An 87-residue minibinder against poly [ADP-ribose] polymerase from Cicadellinae

The target is poly [ADP-ribose] polymerase from Cicadellinae, possibly one domain of it.
Target sequence: MAELLKVLEKENRNKSEESFTKVLHMEKEYVEDLIHKTMPKLEFSCVKKVNNNFLEGMYLLTKQEYLARNGFCEEMNLLHVTSQSNVEPIVKDNLNWRKVVRQVYGPGTYFSNDARYANSLCSPLCGEKRAFLVCKVLVAVSSHFAQSNVPPSPIDTLILDSGRIVVKYADNEFLPLFVAYYDYKSQV
Starting binder sequence: FVEELRKRNLPIPSKVREFAEKEVSESIIEEFFEGLSIKDLEIYKTRSELYILILKEFINRRPNAKKDIKLLKIILKVIEKELKKRS
Every structure and every binding effect described here was computed by a model; none of it was measured in an experiment.

The first variant carried the mutation Glu57Asn. Residue 57 sits in the binder's helix 4, where the original Glu packed against the target's Leu8, Glu11 and Asn12, hydrogen-bonded to the backbone of Asn12 and formed a salt bridge with Lys15. For the binder in complex with the target, Glu57Asn was predicted to be an affinity-neutral change, and the starting design remained the running best. Asn57 still packed on Leu8 and hydrogen-bonded to Asn12, but the salt bridge was gone. Its loss seemed to cost little, which suggests that the charge at this position was not doing much work.

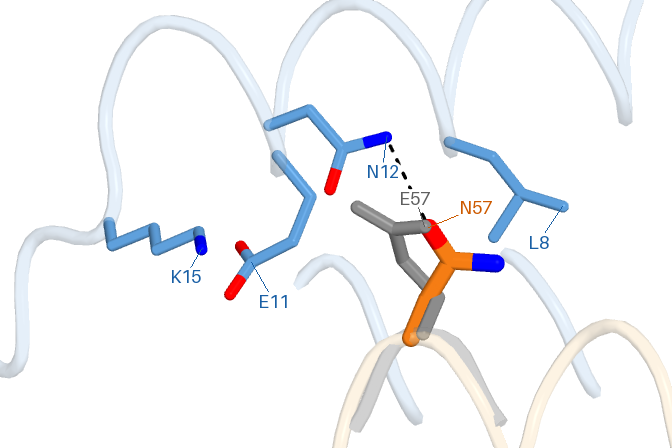
Close-up of Glu57Asn with the target's Leu8, Glu11, Asn12 and Lys15; the old side chain is gray, the new one orange and the target's residues blue. In every panel, a dashed line is a polar contact in that particular model; a bond that most other predictions lack is treated as absent in the text.

The next variant, Arg61Leu, changed a loop residue just beyond helix 4. Arg61 formed a salt bridge with the target's Glu11, packed on Lys15 and hydrogen-bonded to the backbone of Ser16. The verdict on this variant was strongly destabilizing for binding, as predicted, and the starting design was kept. Leu61 packed only on the target's Glu17. A nonpolar side chain cannot replace a positive charge beside acidic residues, which probably accounts for much of the loss.

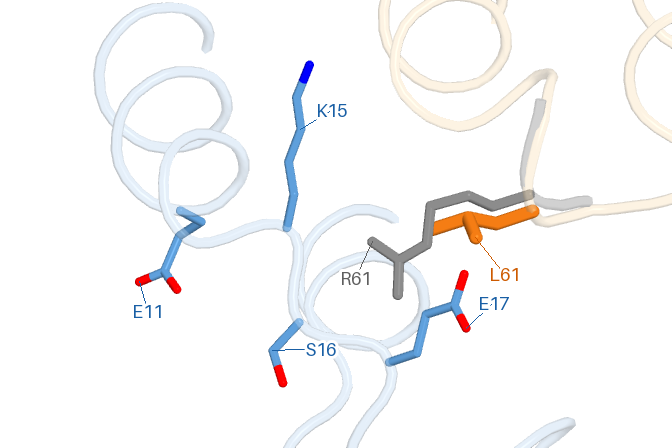
Close-up of Arg61Leu with the target's Glu11, Lys15, Ser16 and Glu17.

Arg17Glu came next, in the binder's helix 2. Arg17 formed a salt bridge with the target's Asp171 while also packing on Arg98, a residue of like charge. The mutation appeared to impair binding to the target in the model's prediction, by a plain margin, so the running best did not change. Glu17 reversed the pattern, with a salt bridge to Arg98 but a like charge close to Asp171. The new attraction apparently did not make up for the new repulsion, though small contact losses elsewhere may have contributed.

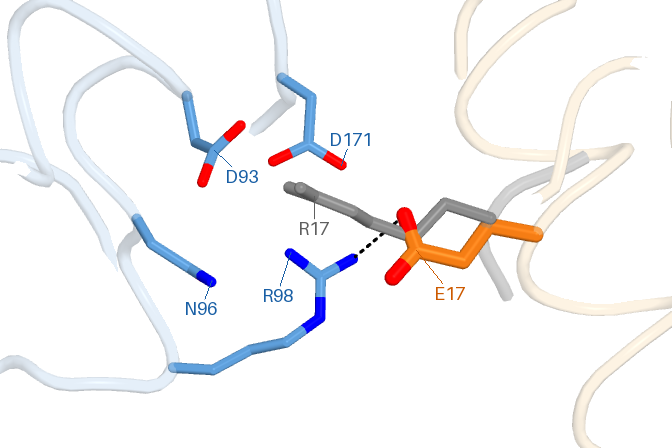
Close-up of Arg17Glu with the target's Asp93, Asn96, Arg98 and Asp171.

Position 61 was then revisited with Arg61Asn, again in the starting design, where Arg61 made its salt bridge with Glu11, its packing on Lys15 and its hydrogen bond to the backbone of Ser16. For the binder in complex with the target, this was predicted to be a strongly affinity-reducing change, and it was not carried forward. Asn61 made only marginal contact with Glu11 and Lys15. Asn is polar but shorter and uncharged, so the likely lesson is that polarity alone does not substitute for the positive charge of Arg.

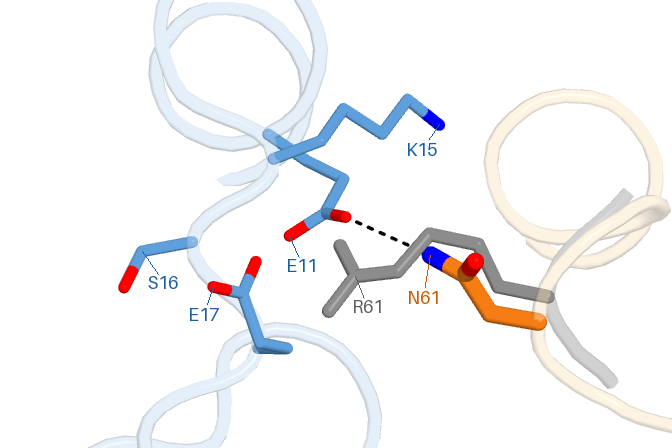
Close-up of Arg61Asn with the target's Glu11, Lys15, Ser16 and Glu17.

Glu57Lys put a positive charge on helix 4 where the starting Glu had packed on Leu8, Glu11 and Asn12 and paired with Lys15. The verdict, as a prediction, was neutral for binding, and the starting design stayed in place. Lys57 packed on Leu8 and Glu11 and hydrogen-bonded to Asn12. As with Asn57, the salt bridge to Lys15 disappeared without a clear penalty, so even a reversal of charge seemed to matter little here.

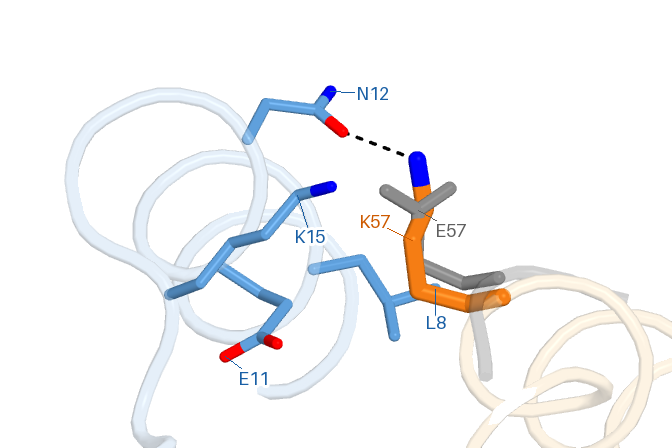
Close-up of Glu57Lys with the target's Leu8, Glu11, Asn12 and Lys15.

Lys39Ala changed a residue in helix 4 that made only slight contact with the target's Ala68 and Arg69. The mutation appeared to impair binding to the target severely, according to the model, and it was dropped. The prediction did not settle on a dependable placement for this variant, so its contacts cannot be read. The few contacts Lys39 made beforehand do not explain so large an effect.

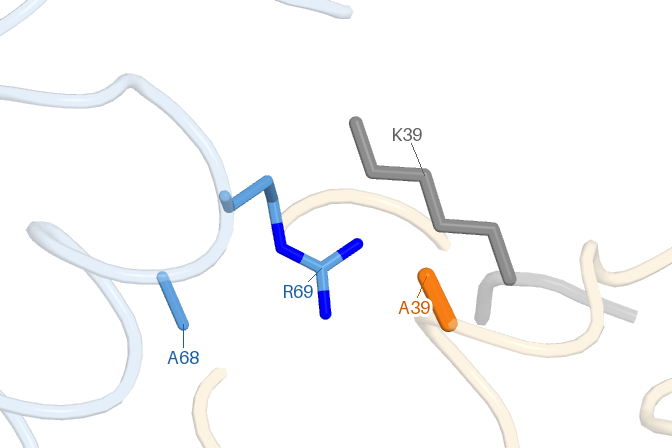
Close-up of Lys39Ala with the target's Ala68 and Arg69.

Glu57Val returned to helix 4, replacing the Glu that had packed on Leu8, Glu11 and Asn12, hydrogen-bonded to the backbone of Asn12 and paired with Lys15. For the binder in complex with the target, it was predicted to be an affinity-enhancing change, by a plain margin, and it became the running best. Val57 packed on Leu8 and Glu11 and gave up the polar contacts. A nonpolar side chain probably suits the surface around Leu8 better than a charged or polar one, in keeping with the neutral results for Asn and Lys.

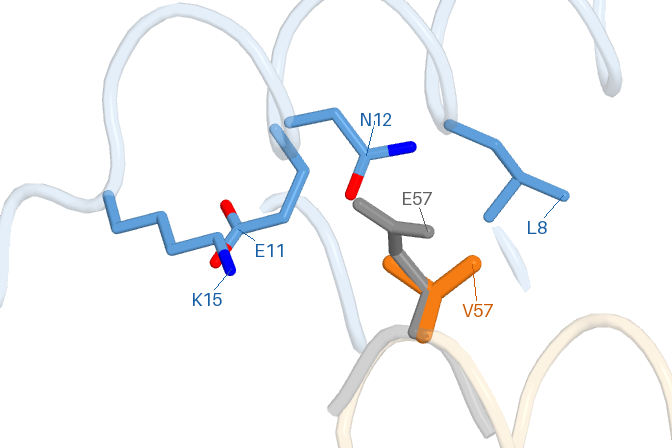
Close-up of Glu57Val with the target's Leu8, Glu11, Asn12 and Lys15.

With Val57 in place, Arg17Tyr was tried in helix 2. Arg17 still packed on the target's Arg98 and formed its salt bridge with Asp171. The verdict for this variant was destabilizing for binding, in the prediction, so the Val57 design was retained. Tyr17 kept the packing on Arg98 but had no charge to pair with Asp171. That loss may have contributed, but packing on the target's Gly57 and Phe54 also slipped elsewhere in helix 4, so the cause is not isolated.

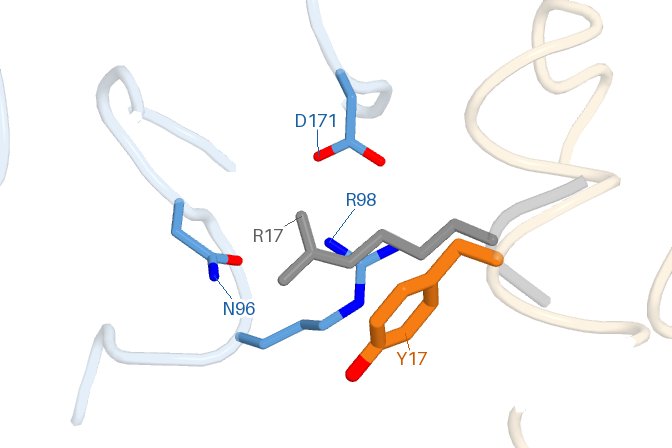
Close-up of Arg17Tyr with the target's Asn96, Arg98 and Asp171.

Phe58His altered a helix 4 residue that packed on the target's Glu11, Asn53 and Phe54. It appeared to impair binding to the target, with a large predicted loss, and the running best was unchanged. His58 touched the same three residues, so the list of contacts does not by itself explain the result. His is aromatic too, but smaller and more polar than Phe, and that may make it a poorer partner for Phe54.

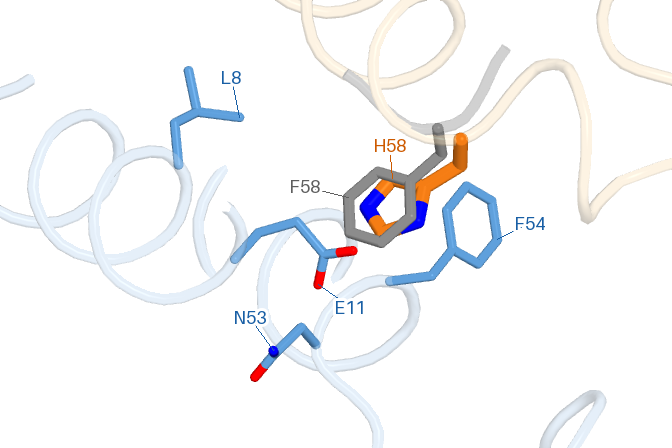
Close-up of Phe58His with the target's Leu8, Glu11, Asn53 and Phe54.

Val57Gln tested a longer, polar side chain in place of the Val that packed on Leu8 and Glu11. For the binder in complex with the target, it was predicted to be an affinity-reducing change, by a plain margin, and Val57 was kept. Gln57 held on to both packing partners and added a hydrogen bond to the backbone of Leu8. That extra bond evidently did not compensate, which again points to a preference for a nonpolar side chain at this position.

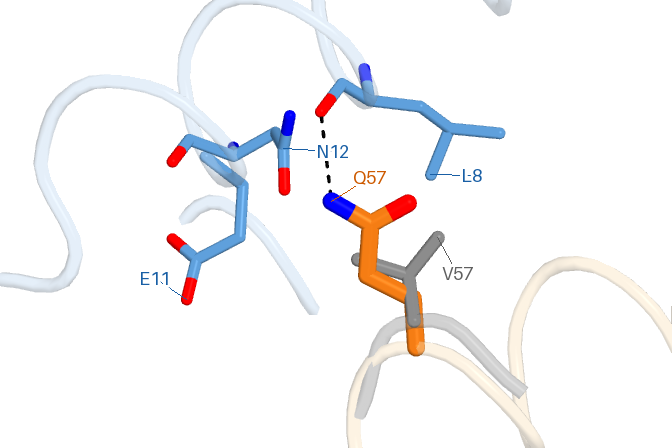
Close-up of Val57Gln with the target's Leu8, Glu11 and Asn12.

Glu21Gln removed a negative charge from helix 2, where Glu21 formed a salt bridge with the target's Arg98. The verdict was neutral for binding, as modelled, and the running best stood. Gln21 was left with only a glancing contact with Arg98. Glu18 of the binder also pairs with Arg98, so the charge at position 21 may be partly redundant.

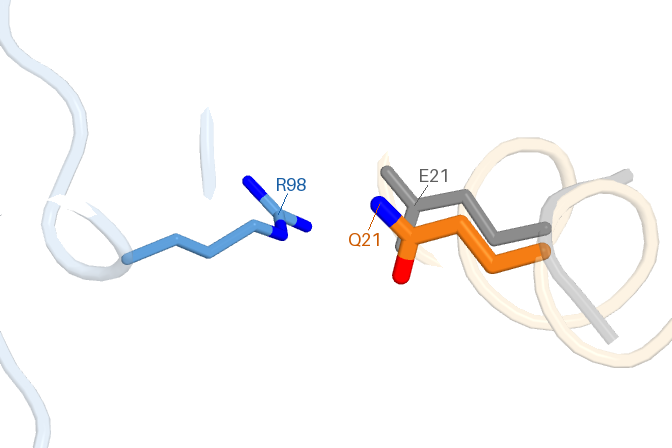
Close-up of Glu21Gln with the target's Arg98.

Phe58Lys brought a charged side chain to the spot where Phe58 packed on Glu11, Asn53 and Phe54. The mutation appeared to impair binding to the target, again with a large predicted loss, and it was not carried forward. No reliable placement emerged from the model, so the new contacts are unknown. Like His, Lys lacks the large nonpolar ring of Phe, and that is the likeliest common thread between the two variants.

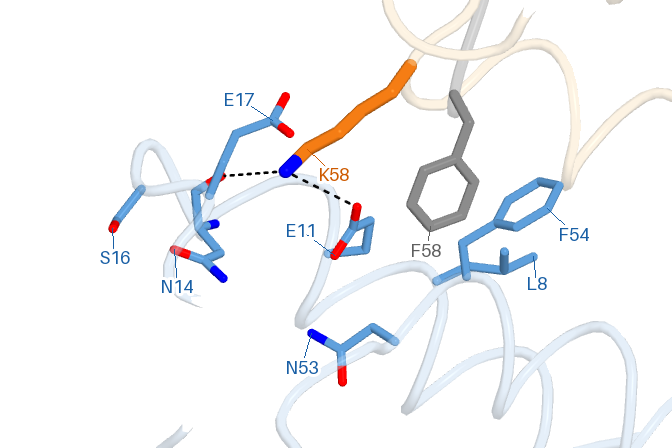
Close-up of Phe58Lys with the target's Leu8, Glu11, Asn14, Ser16, Glu17, Asn53 and Phe54.

Arg62Trp changed the loop residue next to Arg61. Arg62 packed on the target's Phe54, hydrogen-bonded to the backbone of Lys92 and formed a salt bridge with Asp93. For the binder in complex with the target, the variant was predicted to be a strongly affinity-reducing change, and Arg62 stayed. Trp62 kept the packing on Phe54 but lost both polar contacts. An aromatic ring cannot supply the positive charge that Asp93 had been paired with, which probably explains part of the loss.

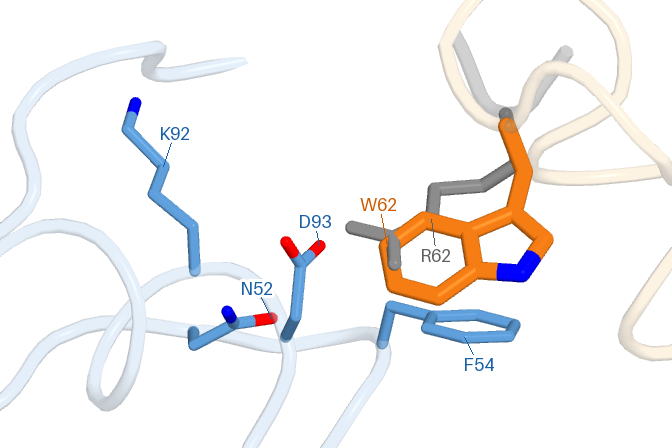
Close-up of Arg62Trp with the target's Asn52, Phe54, Lys92 and Asp93.

Ile54Leu exchanged one nonpolar side chain for another of the same size in helix 4. Ile54 packed on the target's Leu4, Leu8, Phe54, Gly57, Met58 and Leu61. The verdict, again a prediction, was neutral for binding, and Ile54 was retained. Leu54 still packed on Leu8, Phe54, Gly57 and Met58. The nonpolar character was preserved, which is probably why the exchange was tolerated.

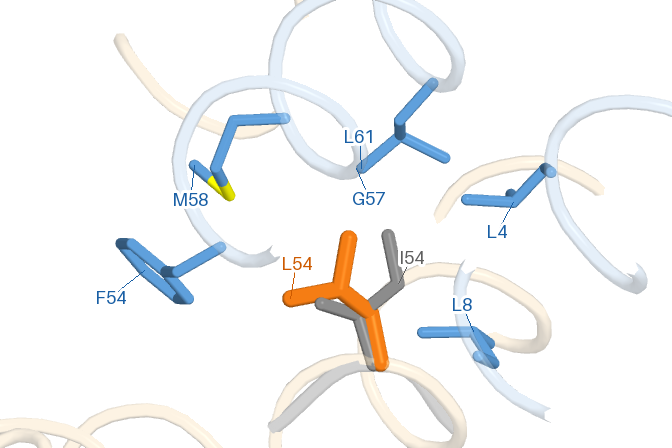
Close-up of Ile54Leu with the target's Leu4, Leu8, Phe54, Gly57, Met58 and Leu61.

Arg47Thr shortened a helix 4 residue that packed on the target's Leu61, Gln64 and Glu65. It appeared to improve binding to the target, by a plain predicted margin, and joined Val57 in the running best. Thr47 packed on Leu61 and Glu65 and hydrogen-bonded to Glu65, while contact with Gln64 was lost. A small side chain with both a methyl and a hydroxyl group may suit this mixed nonpolar and polar spot better than a long charged one.

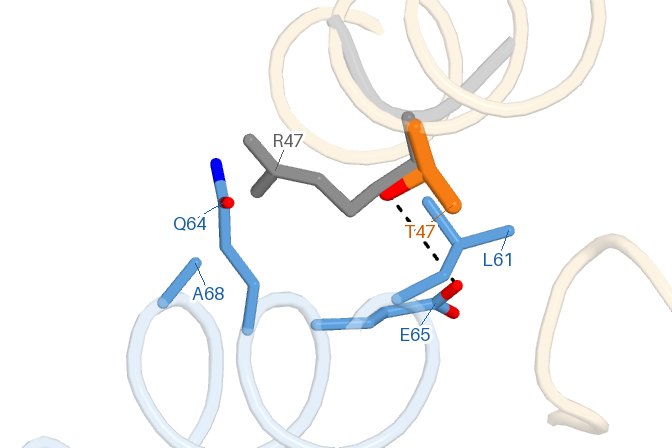
Close-up of Arg47Thr with the target's Leu61, Gln64, Glu65 and Ala68.

Arg17Tyr was then repeated, now with Val57 and Thr47 both present. Arg17 had the same partners as before, packing on Arg98 and pairing with Asp171. For the binder in complex with the target, it was this time predicted to be an affinity-neutral change, and Arg17 was kept. Tyr17 again packed on Arg98 without the salt bridge. The contacts do not explain why the mutation was tolerated here but not earlier; the only difference in background was Thr47 in place of Arg47.

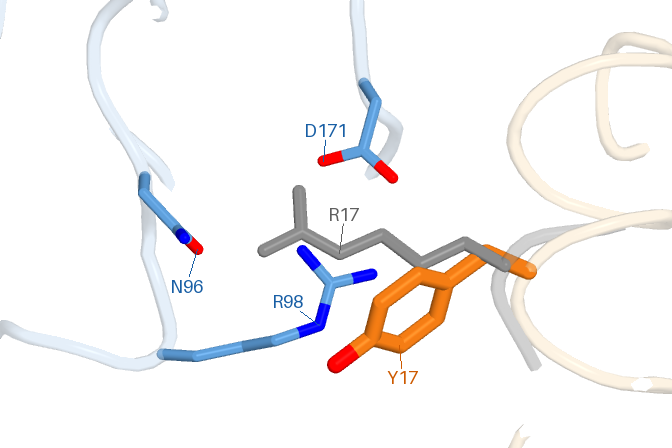
Close-up of Arg17Tyr, in the design carrying Val57 and Thr47, with the target's Asn96, Arg98 and Asp171.

Glu21Arg reversed the charge of the helix 2 residue that formed a salt bridge with Arg98. The predicted verdict was neutral for binding, and the running best did not move. Arg21 placed a like charge close to Arg98, yet no clear penalty followed. Together with the Gln21 result, this suggests that position 21 contributes little.

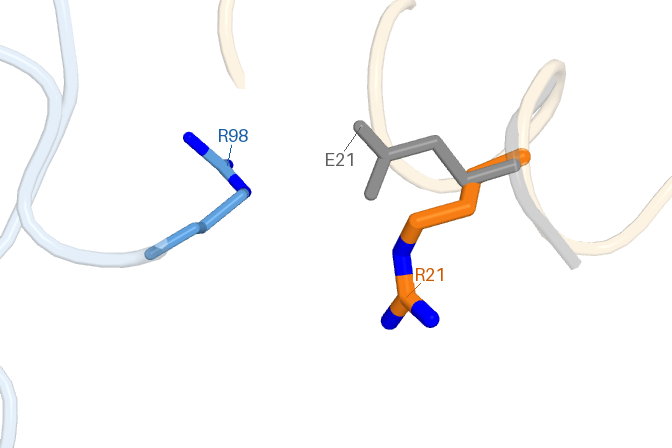
Close-up of Glu21Arg with the target's Arg98.

Asn9Pro changed a residue in the loop between helices 1 and 2, where Asn9 hydrogen-bonded to the target's Arg69. The mutation appeared to have no effect on binding to the target, as far as the model could tell, and Asn9 was retained. Pro9 only grazed Arg69 and Ser153, and a nearby backbone hydrogen bond from the binder's Lys7 to Ser153 was also lost. Neither contact seems to have carried much weight.

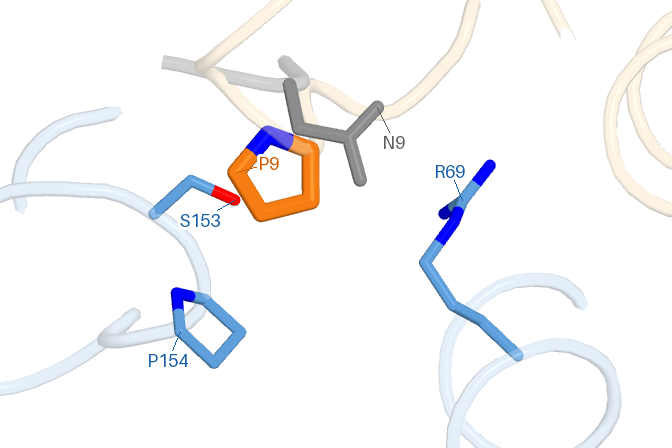
Close-up of Asn9Pro with the target's Arg69, Ser153 and Pro154.

The overall best design was therefore the starting binder with two mutations, Glu57Val and Arg47Thr. It was predicted to bind far better than the start.
Final binder sequence: FVEELRKRNLPIPSKVREFAEKEVSESIIEEFFEGLSIKDLEIYKTTSELYILILKVFINRRPNAKKDIKLLKIILKVIEKELKKRS

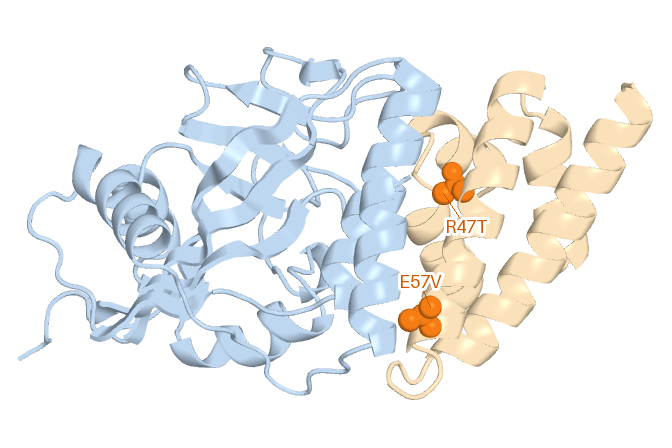
The whole final complex, with the target in pale blue, the binder in pale orange and the side chains that differ from the start shown as orange spheres.

For this target, the predictions favor a binder whose helix 4 presents nonpolar side chains to the surface formed by Leu4, Leu8, Phe54, Met58 and Leu61. Position 58 should keep its Phe, since His and Lys were both predicted to be very costly. Position 57 favors Val; Glu, Asn and Lys were roughly equal to one another and behind it, and Gln was worse than Val. Position 54 accepts either Ile or Leu. At position 47, Thr was preferred to Arg beside Leu61 and Glu65, though nothing else was tried there.

The loop after helix 4 needs positive charge. Arg61 faces Glu11, and Arg62 faces Asp93 while also reaching the backbone of Lys92; each replacement tried at these positions brought a large predicted loss. Lys39 is also best left alone, although the reason is unclear. In helix 2, an acidic residue at position 17 is best avoided near Asp171, while Tyr there gave results that depended on the background. Positions 9 and 21 tolerated the changes tried, which makes them reasonable places to adjust other properties of the binder. The broader caution is that an added hydrogen bond, or a preserved set of contacts, did not guarantee a better prediction: the kind of side chain mattered as much as the number of partners it touched.